Target, endoribonuclease YbeY from bacteria: MKIWIRNRQKHIPLNLRKIRKAAQRILTELGLLEAELSLLFVDDLQIQALNRRYLHRDKPTNVLAFPMRKGEFSTLHVQLLGDLVISVETAKRQSNRFGLDEMGMIILLMVHGVLHLIGYEHEGIKKGAQEMAIKQKELFKRVKSVLEQI
Binder, starting design, a 66-residue minibinder: MSEEDKELAELIRLIKEYAKENGFGKISSSFLRNLVIRFFMRNPDESVESLAERVRKFLEELRAKQ

The predicted pose of the binder on its target:
């Protein structure tokens, strides 16, 4: 597996080593051992600009996903999942609502984003959303448990 | 149309032409768009010409892995 990580924000310090370990664990738990994932960490202004420019949605959000895998690519490389853009500032604000620290919230957003990249929502409106919520909860719990040993 | 939207469209056009001329003919438009967006996001200060070279190199590397 290949995990590309870039931090473009300076508001909140990030432990990129833990983030890499979390991403590796997420992909391993999903059986995506040969997958390639790109992670970009930004602030609120940056994610709003990207959301407006590339998705034509002029609002803040916690995560953007740019999938490369599902139904759109030939046989050249099926392991490219795509790109996730995560606002660290939004993650910090949401962490208390979820009863999580900042790293825990970032991990939750990464789990959520990866499930989007592999197309969980596209399996059916109600069933896909319910299955995604169950999988997200289970996966987050496993990943967080592993990282607490580090 | 913003200057950034014009740059996005131009880079997509250049990469589609390259793909057609160089035997990448089964690459979907949505994959190319998201690939181009990746390179813009990762290299915000580079010219369209420089980004085109990076994307072309990436495509050749993908083909070499087959």
């Amino acid at each position: 597996m290949k995990i590309w990580i870039r931090n473009r924000q300076k508001h909140i310090p990030l432990n990129l080593r833990k983030i890499r370990k979390a991403a590796q664990r997420i992909l391993t738990e999903l059986g995506l051992l040969e997958a390639e994932l790109s992670l970009l960490f930004v602030d609120d202004l940056q994610i709003q600009a990207l959301n407006r420019r590339y998705l034509h949605r002029d609002k803040p959000t916690n995560v953007l996903a740019f999938p490369m895998r599902k139904g759109e690519f030939s046989t050249l490389h099926v392991q490219l999942l795509g790109d996730l853009v995560i606002s660290v500032e939004t993650a910090k604000r949401q962490s208390n609502r979820f009863g999580l620290d900042e790293m825990g919230m970032i991990i939750l957003l990464m789990v959520h984003g990866v499930l989007h990249l592999i197309g969980y929502e596209h399996e059916g409106i109600k069933k896909g959303a319910q299955e995604m919520a169950i999988k997200q909860k289970e996966l987050f719990k496993r990943v967080k448990s592993v990282l607490e040993q580090i | 149309m913003s200057e950034e939207d014009k740059e996005l469209a131009e880079l997509i056009r250049l990469i589609k032409e390259y793909a057609k001329e160089n035997g990448f003919g089964k690459i979907s438009s949505s994959f190319l768009r998201n690939l181009v967006i990746r390179f813009f996001m990762r290299n915000p200060d580079e010219s369209v010409e420089s980004l085109a070279e990076r994307v072309r190199k990436f495509l050749e590397e993908l083909r070499a892995k087959q």
Both the structures and the rankings below are computed, based on predicted complexes judged at their interface, and nothing here has been measured.

## Trial 1: three changes on helix 2

The starting design is the first baseline. What happens with S30E/R38G/R42F, all on binder helix 2?

Result: The variant is a poorer predicted binder, so the baseline stays. In the baseline, Arg38 packs on target Met68 and Asp83 and forms a salt bridge with Asp83. Arg42 packs on target Trp4, hydrogen-bonds to Ser38 and makes a backbone hydrogen bond to Arg6. Ser30 has no steady contact. The variant's pose is too uncertain to show what replaces these, but glycine has no side chain to pair with Asp83, which probably hurts.

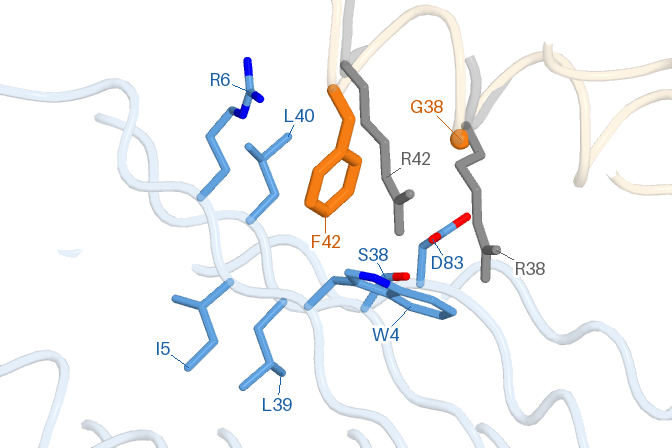
Close-up of R42F and R38G, with the old side chains gray, the new ones orange and the target's residues, including Arg6, Ser38 and Asp83, blue. Here and below, any dashes link polar atoms that lie close in one sampled model; some don't hold up in repeat predictions, and the text doesn't count them.

## Trial 2: a loop and helix 2

Now S28N, in a binder loop, joins S30T and R38I on helix 2. Can isoleucine serve at position 38?

Result: This variant ranks lower than the baseline, which is kept. Ile38 still packs on target Met68 and now touches Gly82, but the salt bridge with Asp83 is gone. An uncharged side chain cannot replace that pairing, a likely part of the loss. Neither Asn28 nor Thr30 makes a steady contact. Elsewhere, binder Met41 stops packing on Asp83 and Val85, while Ile12 gains packing on Tyr54.

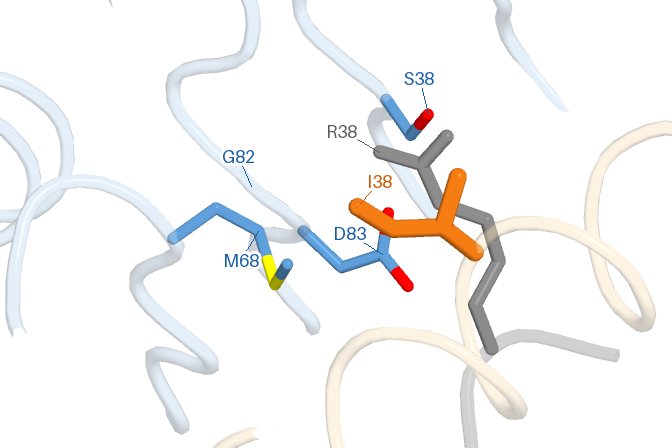
Close-up of R38I beside target residues Ser38, Met68, Gly82 and Asp83.

## Trial 3: helices 1 and 2

Consider L8V on helix 1 with N34Q and R38M on helix 2. Do these similar-sized replacements hold the interface?

Result: The predicted effect is negative, and the baseline is unchanged. Before the mutations, Leu8 packs on target Tyr54, and Asn34 packs on Phe66 and Met68 while hydrogen-bonding to the backbone of Pro67. Arg38 has its salt bridge with Asp83. The model does not settle on a trustworthy pose for the variant, so the new contacts are unknown. Methionine's lack of charge may contribute, but the three mutations cannot be separated.

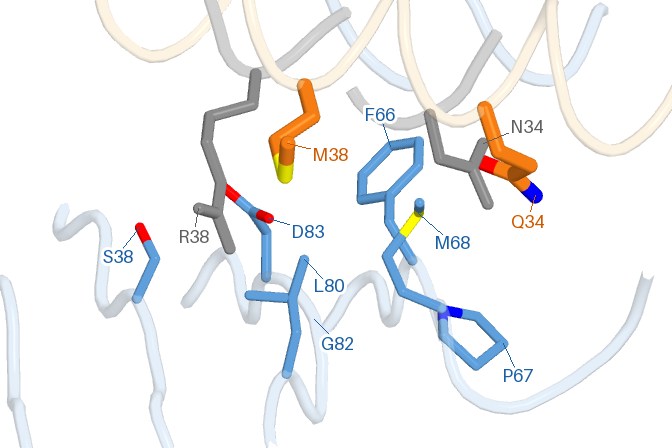
Close-up of R38M and N34Q near target residues Phe66, Pro67, Met68 and Asp83.

## Trial 4: an aromatic at position 38

The next variant is D5R/F31N/R38Y, with position 5 on helix 1 and the others on helix 2. Would tyrosine suit position 38?

Result: Predicted affinity is far lower, so the baseline remains. Phe31 had packed on target Met68 and Leu80, and Arg38 had paired with Asp83; Asp5 made only slight contact with Arg53. The variant's arrangement is not predicted reliably. One plausible factor is that polar Asn31 is a poor match for the greasy Met68 and Leu80, though the other two mutations may matter as much.

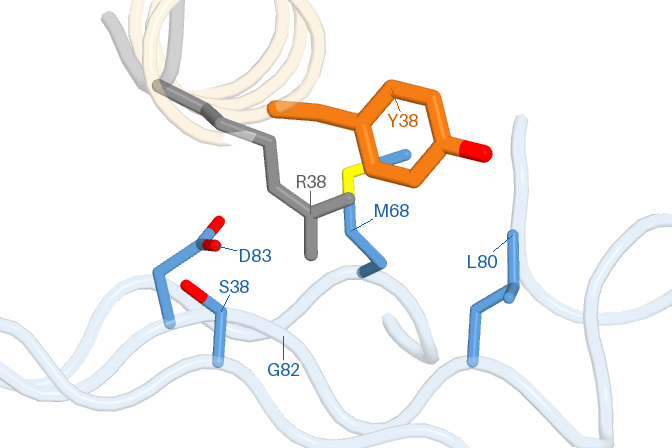
Close-up of R38Y beside target residues Ser38, Met68, Leu80 and Asp83.

## Trial 5: position 31 alone

F31H changes a single residue on binder helix 2. Is one aromatic ring as good as another here?

Result: The variant comes out behind in the prediction, and the baseline holds. Phe31 packs on target Met68 and Leu80; where His31 would sit is unclear from the model. Because this is the only mutation, the drop belongs to it. Histidine is more polar than phenylalanine, which probably makes it less suited to these two hydrophobic residues.

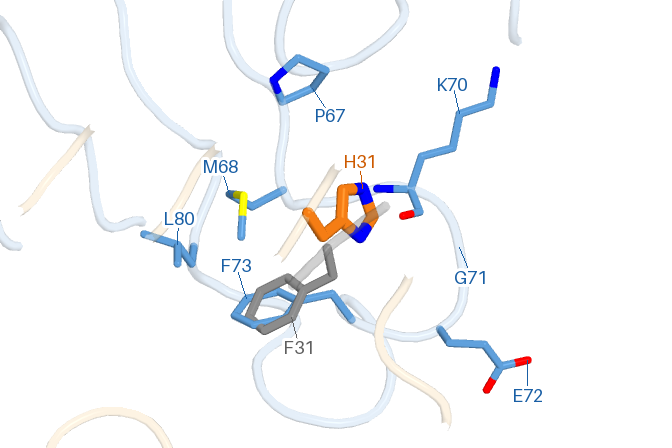
Close-up of F31H near target residues Met68, Phe73 and Leu80.

## Trial 6: conservative swaps

K26R, in a loop, comes with F31L and R42K on helix 2. Each keeps the general character of its side chain. Is that enough?

Result: No; this is a poorer predicted binder, and the baseline stands. Phe31 loses its ring, and with it, perhaps, some of its fit to target Met68 and Leu80. Arg42 had packed on Trp4 and hydrogen-bonded to Ser38, while Lys26 had no steady contact to lose. With no dependable pose, the contacts of the new side chains cannot be compared.

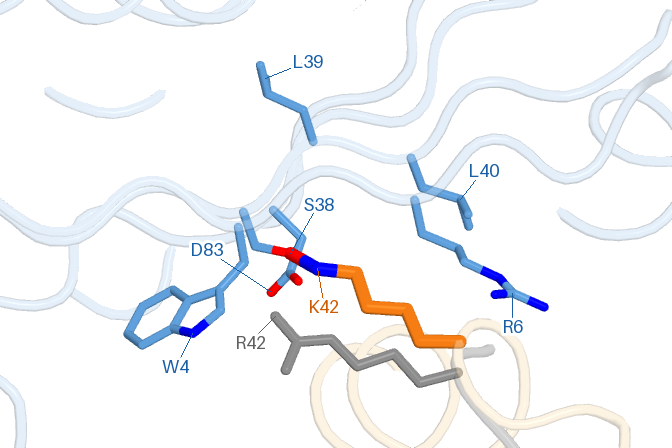
Close-up of R42K with target residues Trp4, Arg6, Ser38 and Asp83.

## Trial 7: one residue on helix 3

K65N replaces a lysine near the end of helix 3. What does removing its charge do?

Result: The variant ranks higher and becomes the new baseline. Lys65 sat close to target Lys2, a residue of like charge. Asn65 makes no steady contact, so the gain most likely comes from relieving repulsion rather than from a new bond. Elsewhere, binder Arg38 adds a salt bridge with target Glu36.

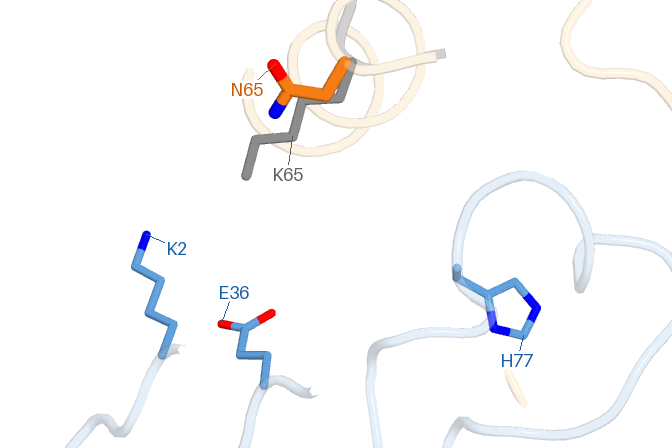
Close-up of K65N with target residues Lys2, Glu36 and His77.

## Trial 8: three positions on helix 2

R33K/R38M/F40H starts from the K65N baseline. Can new contacts at position 40 offset a change at 38?

Result: The predicted effect is strongly negative, and the K65N design remains the baseline. Lys33 keeps the hydrogen bond to the backbone of target Tyr54, and His40 gains one to Tyr54. Met38, however, packs only on Leu80 and Asp83, losing Arg38's salt bridges with Glu36 and Asp83. Losing two charge pairs is the likeliest cost, even though binder Arg42 picks up a salt bridge with Glu36.

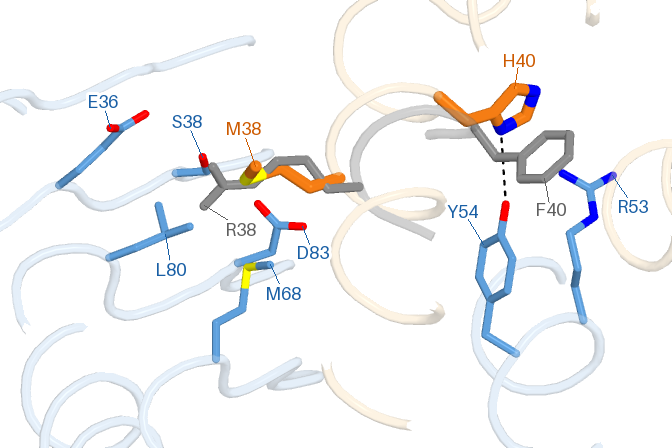
Close-up of R38M and F40H with target residues Glu36, Tyr54, Leu80 and Asp83.

## Trial 9: L8F, F40H and R42F

L8F on helix 1 is combined with F40H and R42F on helix 2. Two of these mutations have appeared before in other company. How do they fare together?

Result: The trio comes out ahead in the prediction and is the new baseline. Phe8 still packs on target Tyr54, and His40 both packs on and hydrogen-bonds to it. Phe42 gives up the contacts with Trp4 and Ser38 but packs on Arg6, Leu40 and Asp83, with backbone hydrogen bonds to Arg6 and Arg8. More aromatic surface around Tyr54 may help, but no single mutation can claim the gain. Phe31 loses contact with His77 and Leu80.

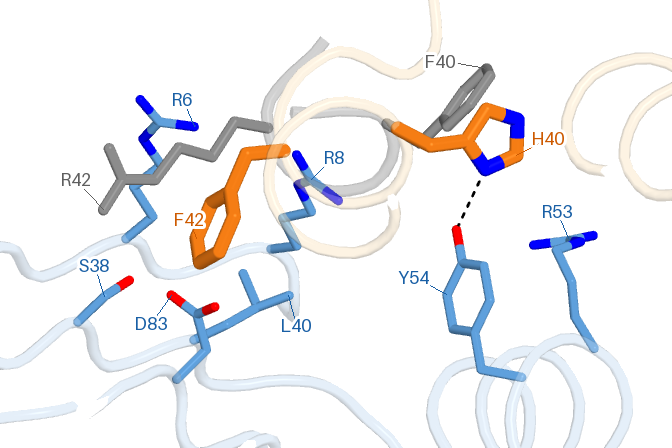
Close-up of R42F and F40H with target residues Arg6, Arg8, Leu40 and Tyr54.

## Trial 10: a larger aromatic in a loop

F24W alters one loop residue. Does a bigger ring find more to hold?

Result: It is a poorer predicted binder, and the baseline is retained. Phe24 packs on target Phe73, whereas Trp24 has no steady contact. Packing by Glu4 on Arg53 and by Phe8 on Tyr54 also disappears, as does Phe42's backbone hydrogen bond to Arg6. Tryptophan's extra bulk may not fit here, and as the sole mutation it accounts for the drop.

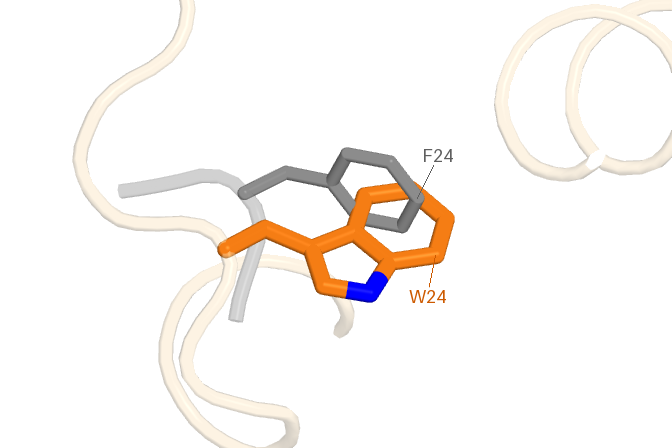
Close-up of F24W, with the old binder laid onto the new pose and no target residue close enough to be drawn.

## Trial 11: edges of the interface

E3K and E10R, on helix 1, reverse two charges, while N43L changes a loop. Do such peripheral positions matter?

Result: The variant ranks level with the baseline, which is not replaced. Positions 3 and 10 have no steady contact before or after, and Asn43's slight contact with target Arg8 vanishes. Phe42 gains packing on Ser38, while Glu4 loses a salt bridge with Arg53 and Met41 a backbone hydrogen bond to Tyr54. Small gains and losses fit an even result.

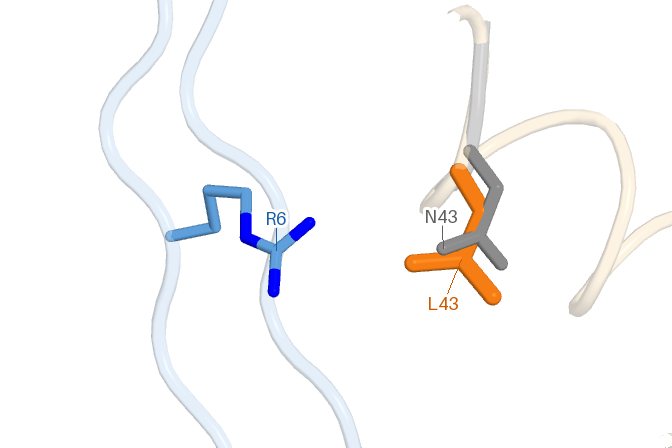
Close-up of N43L with target residue Arg6.

## Trial 12: two loops and helix 3

I27L and N43L sit in loops, and F58K is on helix 3. Can lysine replace phenylalanine at position 58?

Result: Predicted affinity is higher, and this becomes the baseline. Lys58 trades Phe58's packing on target Leu80 for a salt bridge with Glu36, a sensible match of opposite charges. Leu27 packs on Leu76 instead of Phe73, and Leu43 barely reaches Arg8. Phe31 regains His77 and Leu80. The credit is shared, since the mutations are not tested separately.

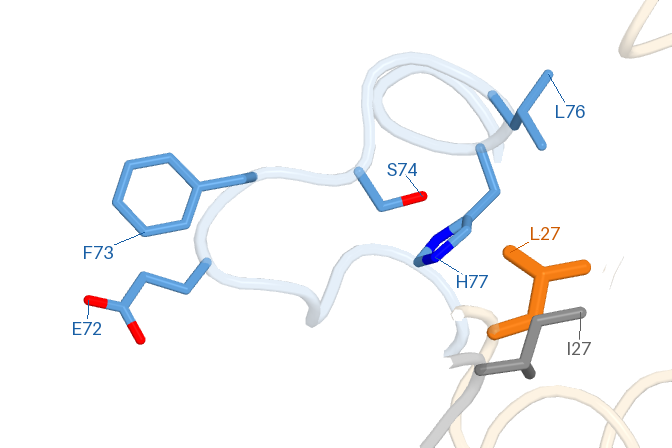
Close-up of I27L with target residues Phe73, Leu76 and His77.

## Trial 13: all three regions

E4P on helix 1, L27I in a loop and L62R on helix 3 come next. What do they do to the new baseline?

Result: The variant ranks far lower, and the baseline is kept. Glu4 had packed on target Arg53, Leu27 on Leu76 and Leu62 on Leu80. No reliable pose shows their replacements. Proline commonly disturbs helices, and arginine puts charge where a hydrophobic side chain met Leu80; either could contribute.

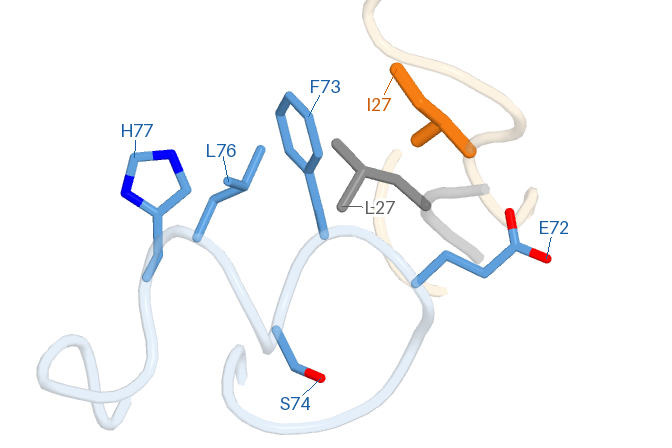
Close-up of L27I with target residues Phe73, Leu76 and His77.

## Trial 14: L27M, N34H and K58R

Here a loop residue, a helix 2 residue and a helix 3 residue change together. Does arginine match lysine at position 58?

Result: The variant falls far behind in the prediction, so the baseline persists. The binder adopts a different pose, which blurs the comparison. His34 packs on target Met68, Leu80 and Asp83 and hydrogen-bonds to Asp83, but the bond to the backbone of Pro67 is lost. Met27 and Arg58 have no steady contacts, so the salt bridge with Glu36 is gone despite the retained positive charge. The contacts do not show which mutation moves the binder.

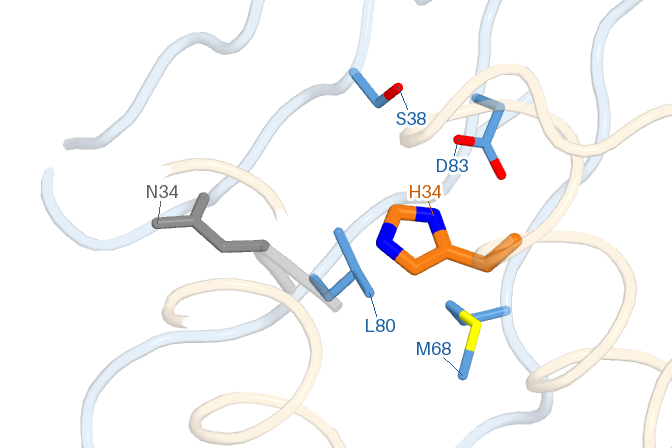
Close-up of N34H, with the old binder laid onto the new pose, near target residues Ser38, Met68, Leu80 and Asp83.

## Trial 15: a charge on helix 2

E4V is on helix 1, I37E on helix 2 and P44A in a loop. How does a negative charge fare at position 37?

Result: This is a much poorer predicted binder, and the baseline stays put. Ile37 packs on target Tyr54 and Phe66, Glu4 on Arg53 and Pro44 on Arg8. The new pose is uncertain. A charged glutamate is probably ill suited to the two aromatic residues, though the other mutations may share the blame.

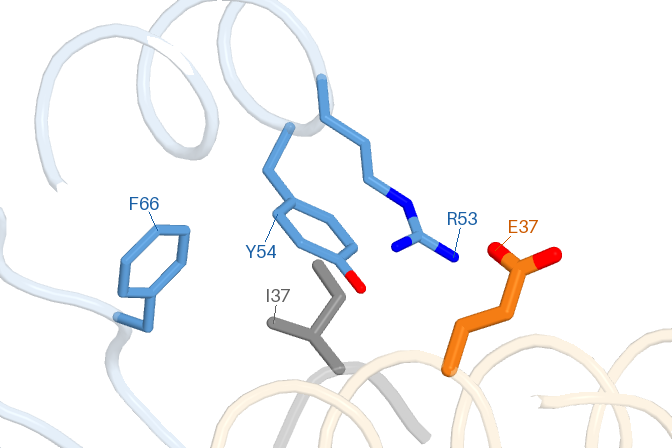
Close-up of I37E with target residues Arg53, Tyr54 and Phe66.

## Trial 16: hydrophobic positions

F31Y and I37A, on helix 2, join L62E on helix 3. How much change can these positions absorb?

Result: Predicted affinity is far lower, leaving the baseline in place. Phe31 packs on target Met68, His77 and Leu80, Ile37 on Tyr54 and Phe66, and Leu62 on Leu80. The variant cannot be placed confidently. Alanine offers less surface and glutamate brings charge to a hydrophobic contact, so both may weaken the predicted packing.

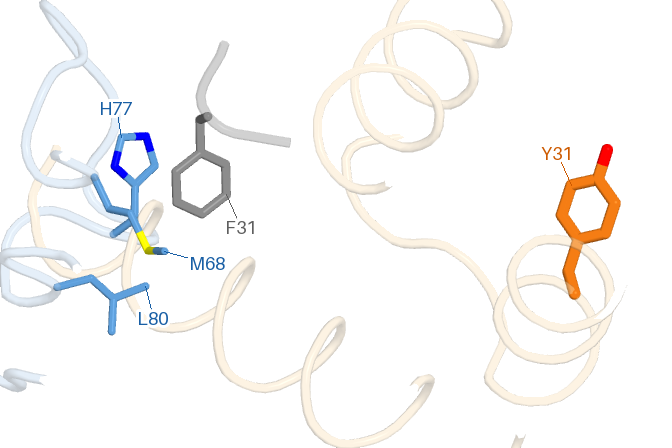
Close-up of F31Y, with the variant laid onto the earlier design's pose, near target residues Met68, His77 and Leu80.

## Trial 17: around Tyr54

F8I on helix 1, R33F on helix 2 and Q66A in the final loop are combined. Is packing on Tyr54 sufficient?

Result: The predicted effect is strongly negative, and the baseline is unchanged. Ile8 and Phe33 both pack on target Tyr54, but Arg33's hydrogen bond to its backbone is lost. His40 also loses its contacts with Tyr54, and Ala66 barely meets Leu76. Phenylalanine's side chain cannot replace arginine's hydrogen bond, one likely reason among several.

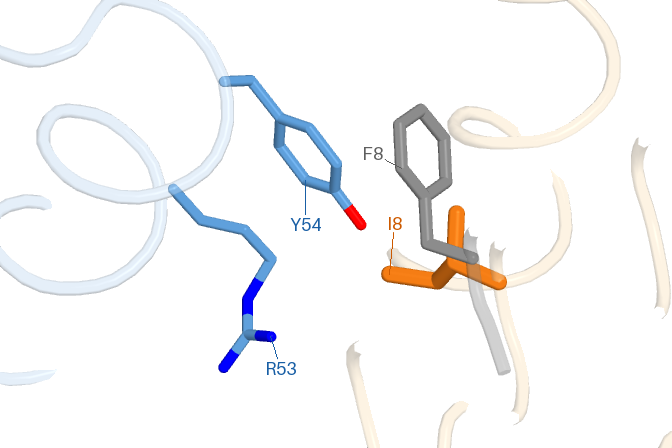
Close-up of F8I with target residues Arg53 and Tyr54.

## The final design

The best design overall is the variant from trial 12. It carries L8F/I27L/F40H/R42F/N43L/F58K/K65N and ranks far higher than the start: MSEEDKEFAELIRLIKEYAKENGFGKLSSSFLRNLVIRFHMFLPDESVESLAERVRKKLEELRANQ

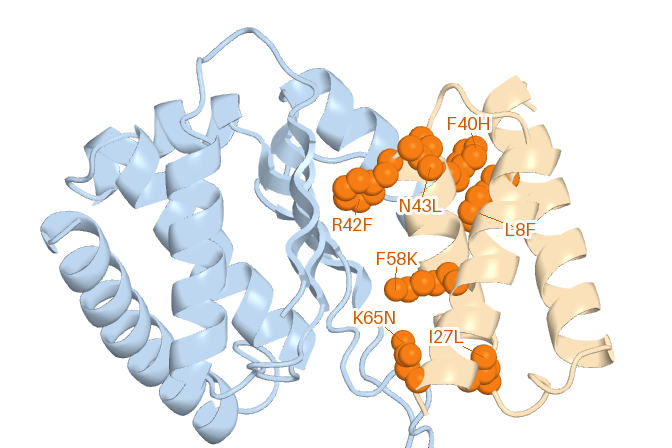
The whole final complex, with the target pale blue, the binder pale orange and the side chains that differ from the start shown as orange spheres.

## What this target wants from a binder

The predictions favor a helix 2 that combines hydrophobic packing with well-placed charge. Position 31 wants phenylalanine, facing Met68, His77 and Leu80: histidine alone ranks lower, and asparagine, leucine and tyrosine do so in combinations. Position 37 seems to want a sizeable hydrophobic side chain against Tyr54 and Phe66. Arg38 is best kept for Glu36 and Asp83, since every variant replacing it ranks lower, though never as a lone mutation.

Near Tyr54, phenylalanine at 8, arginine at 33 and histidine at 40 belong to the best design. His40 also appears in a losing variant, so it is no guarantee. Phe42 likewise appears on both sides, and its value seems to depend on its partners. Asn34 looks worth keeping for Phe66, Met68 and the backbone of Pro67.

On helix 3, Leu62 suits Leu80, and Lys58 can pair with Glu36. Avoid positive charge at 65, beside Lys2; that lesson comes from a lone mutation. So does the advice to keep phenylalanine rather than tryptophan at 24. Charges or polar groups against the hydrophobic patches are best avoided, but where mutations came together, their separate effects remain open.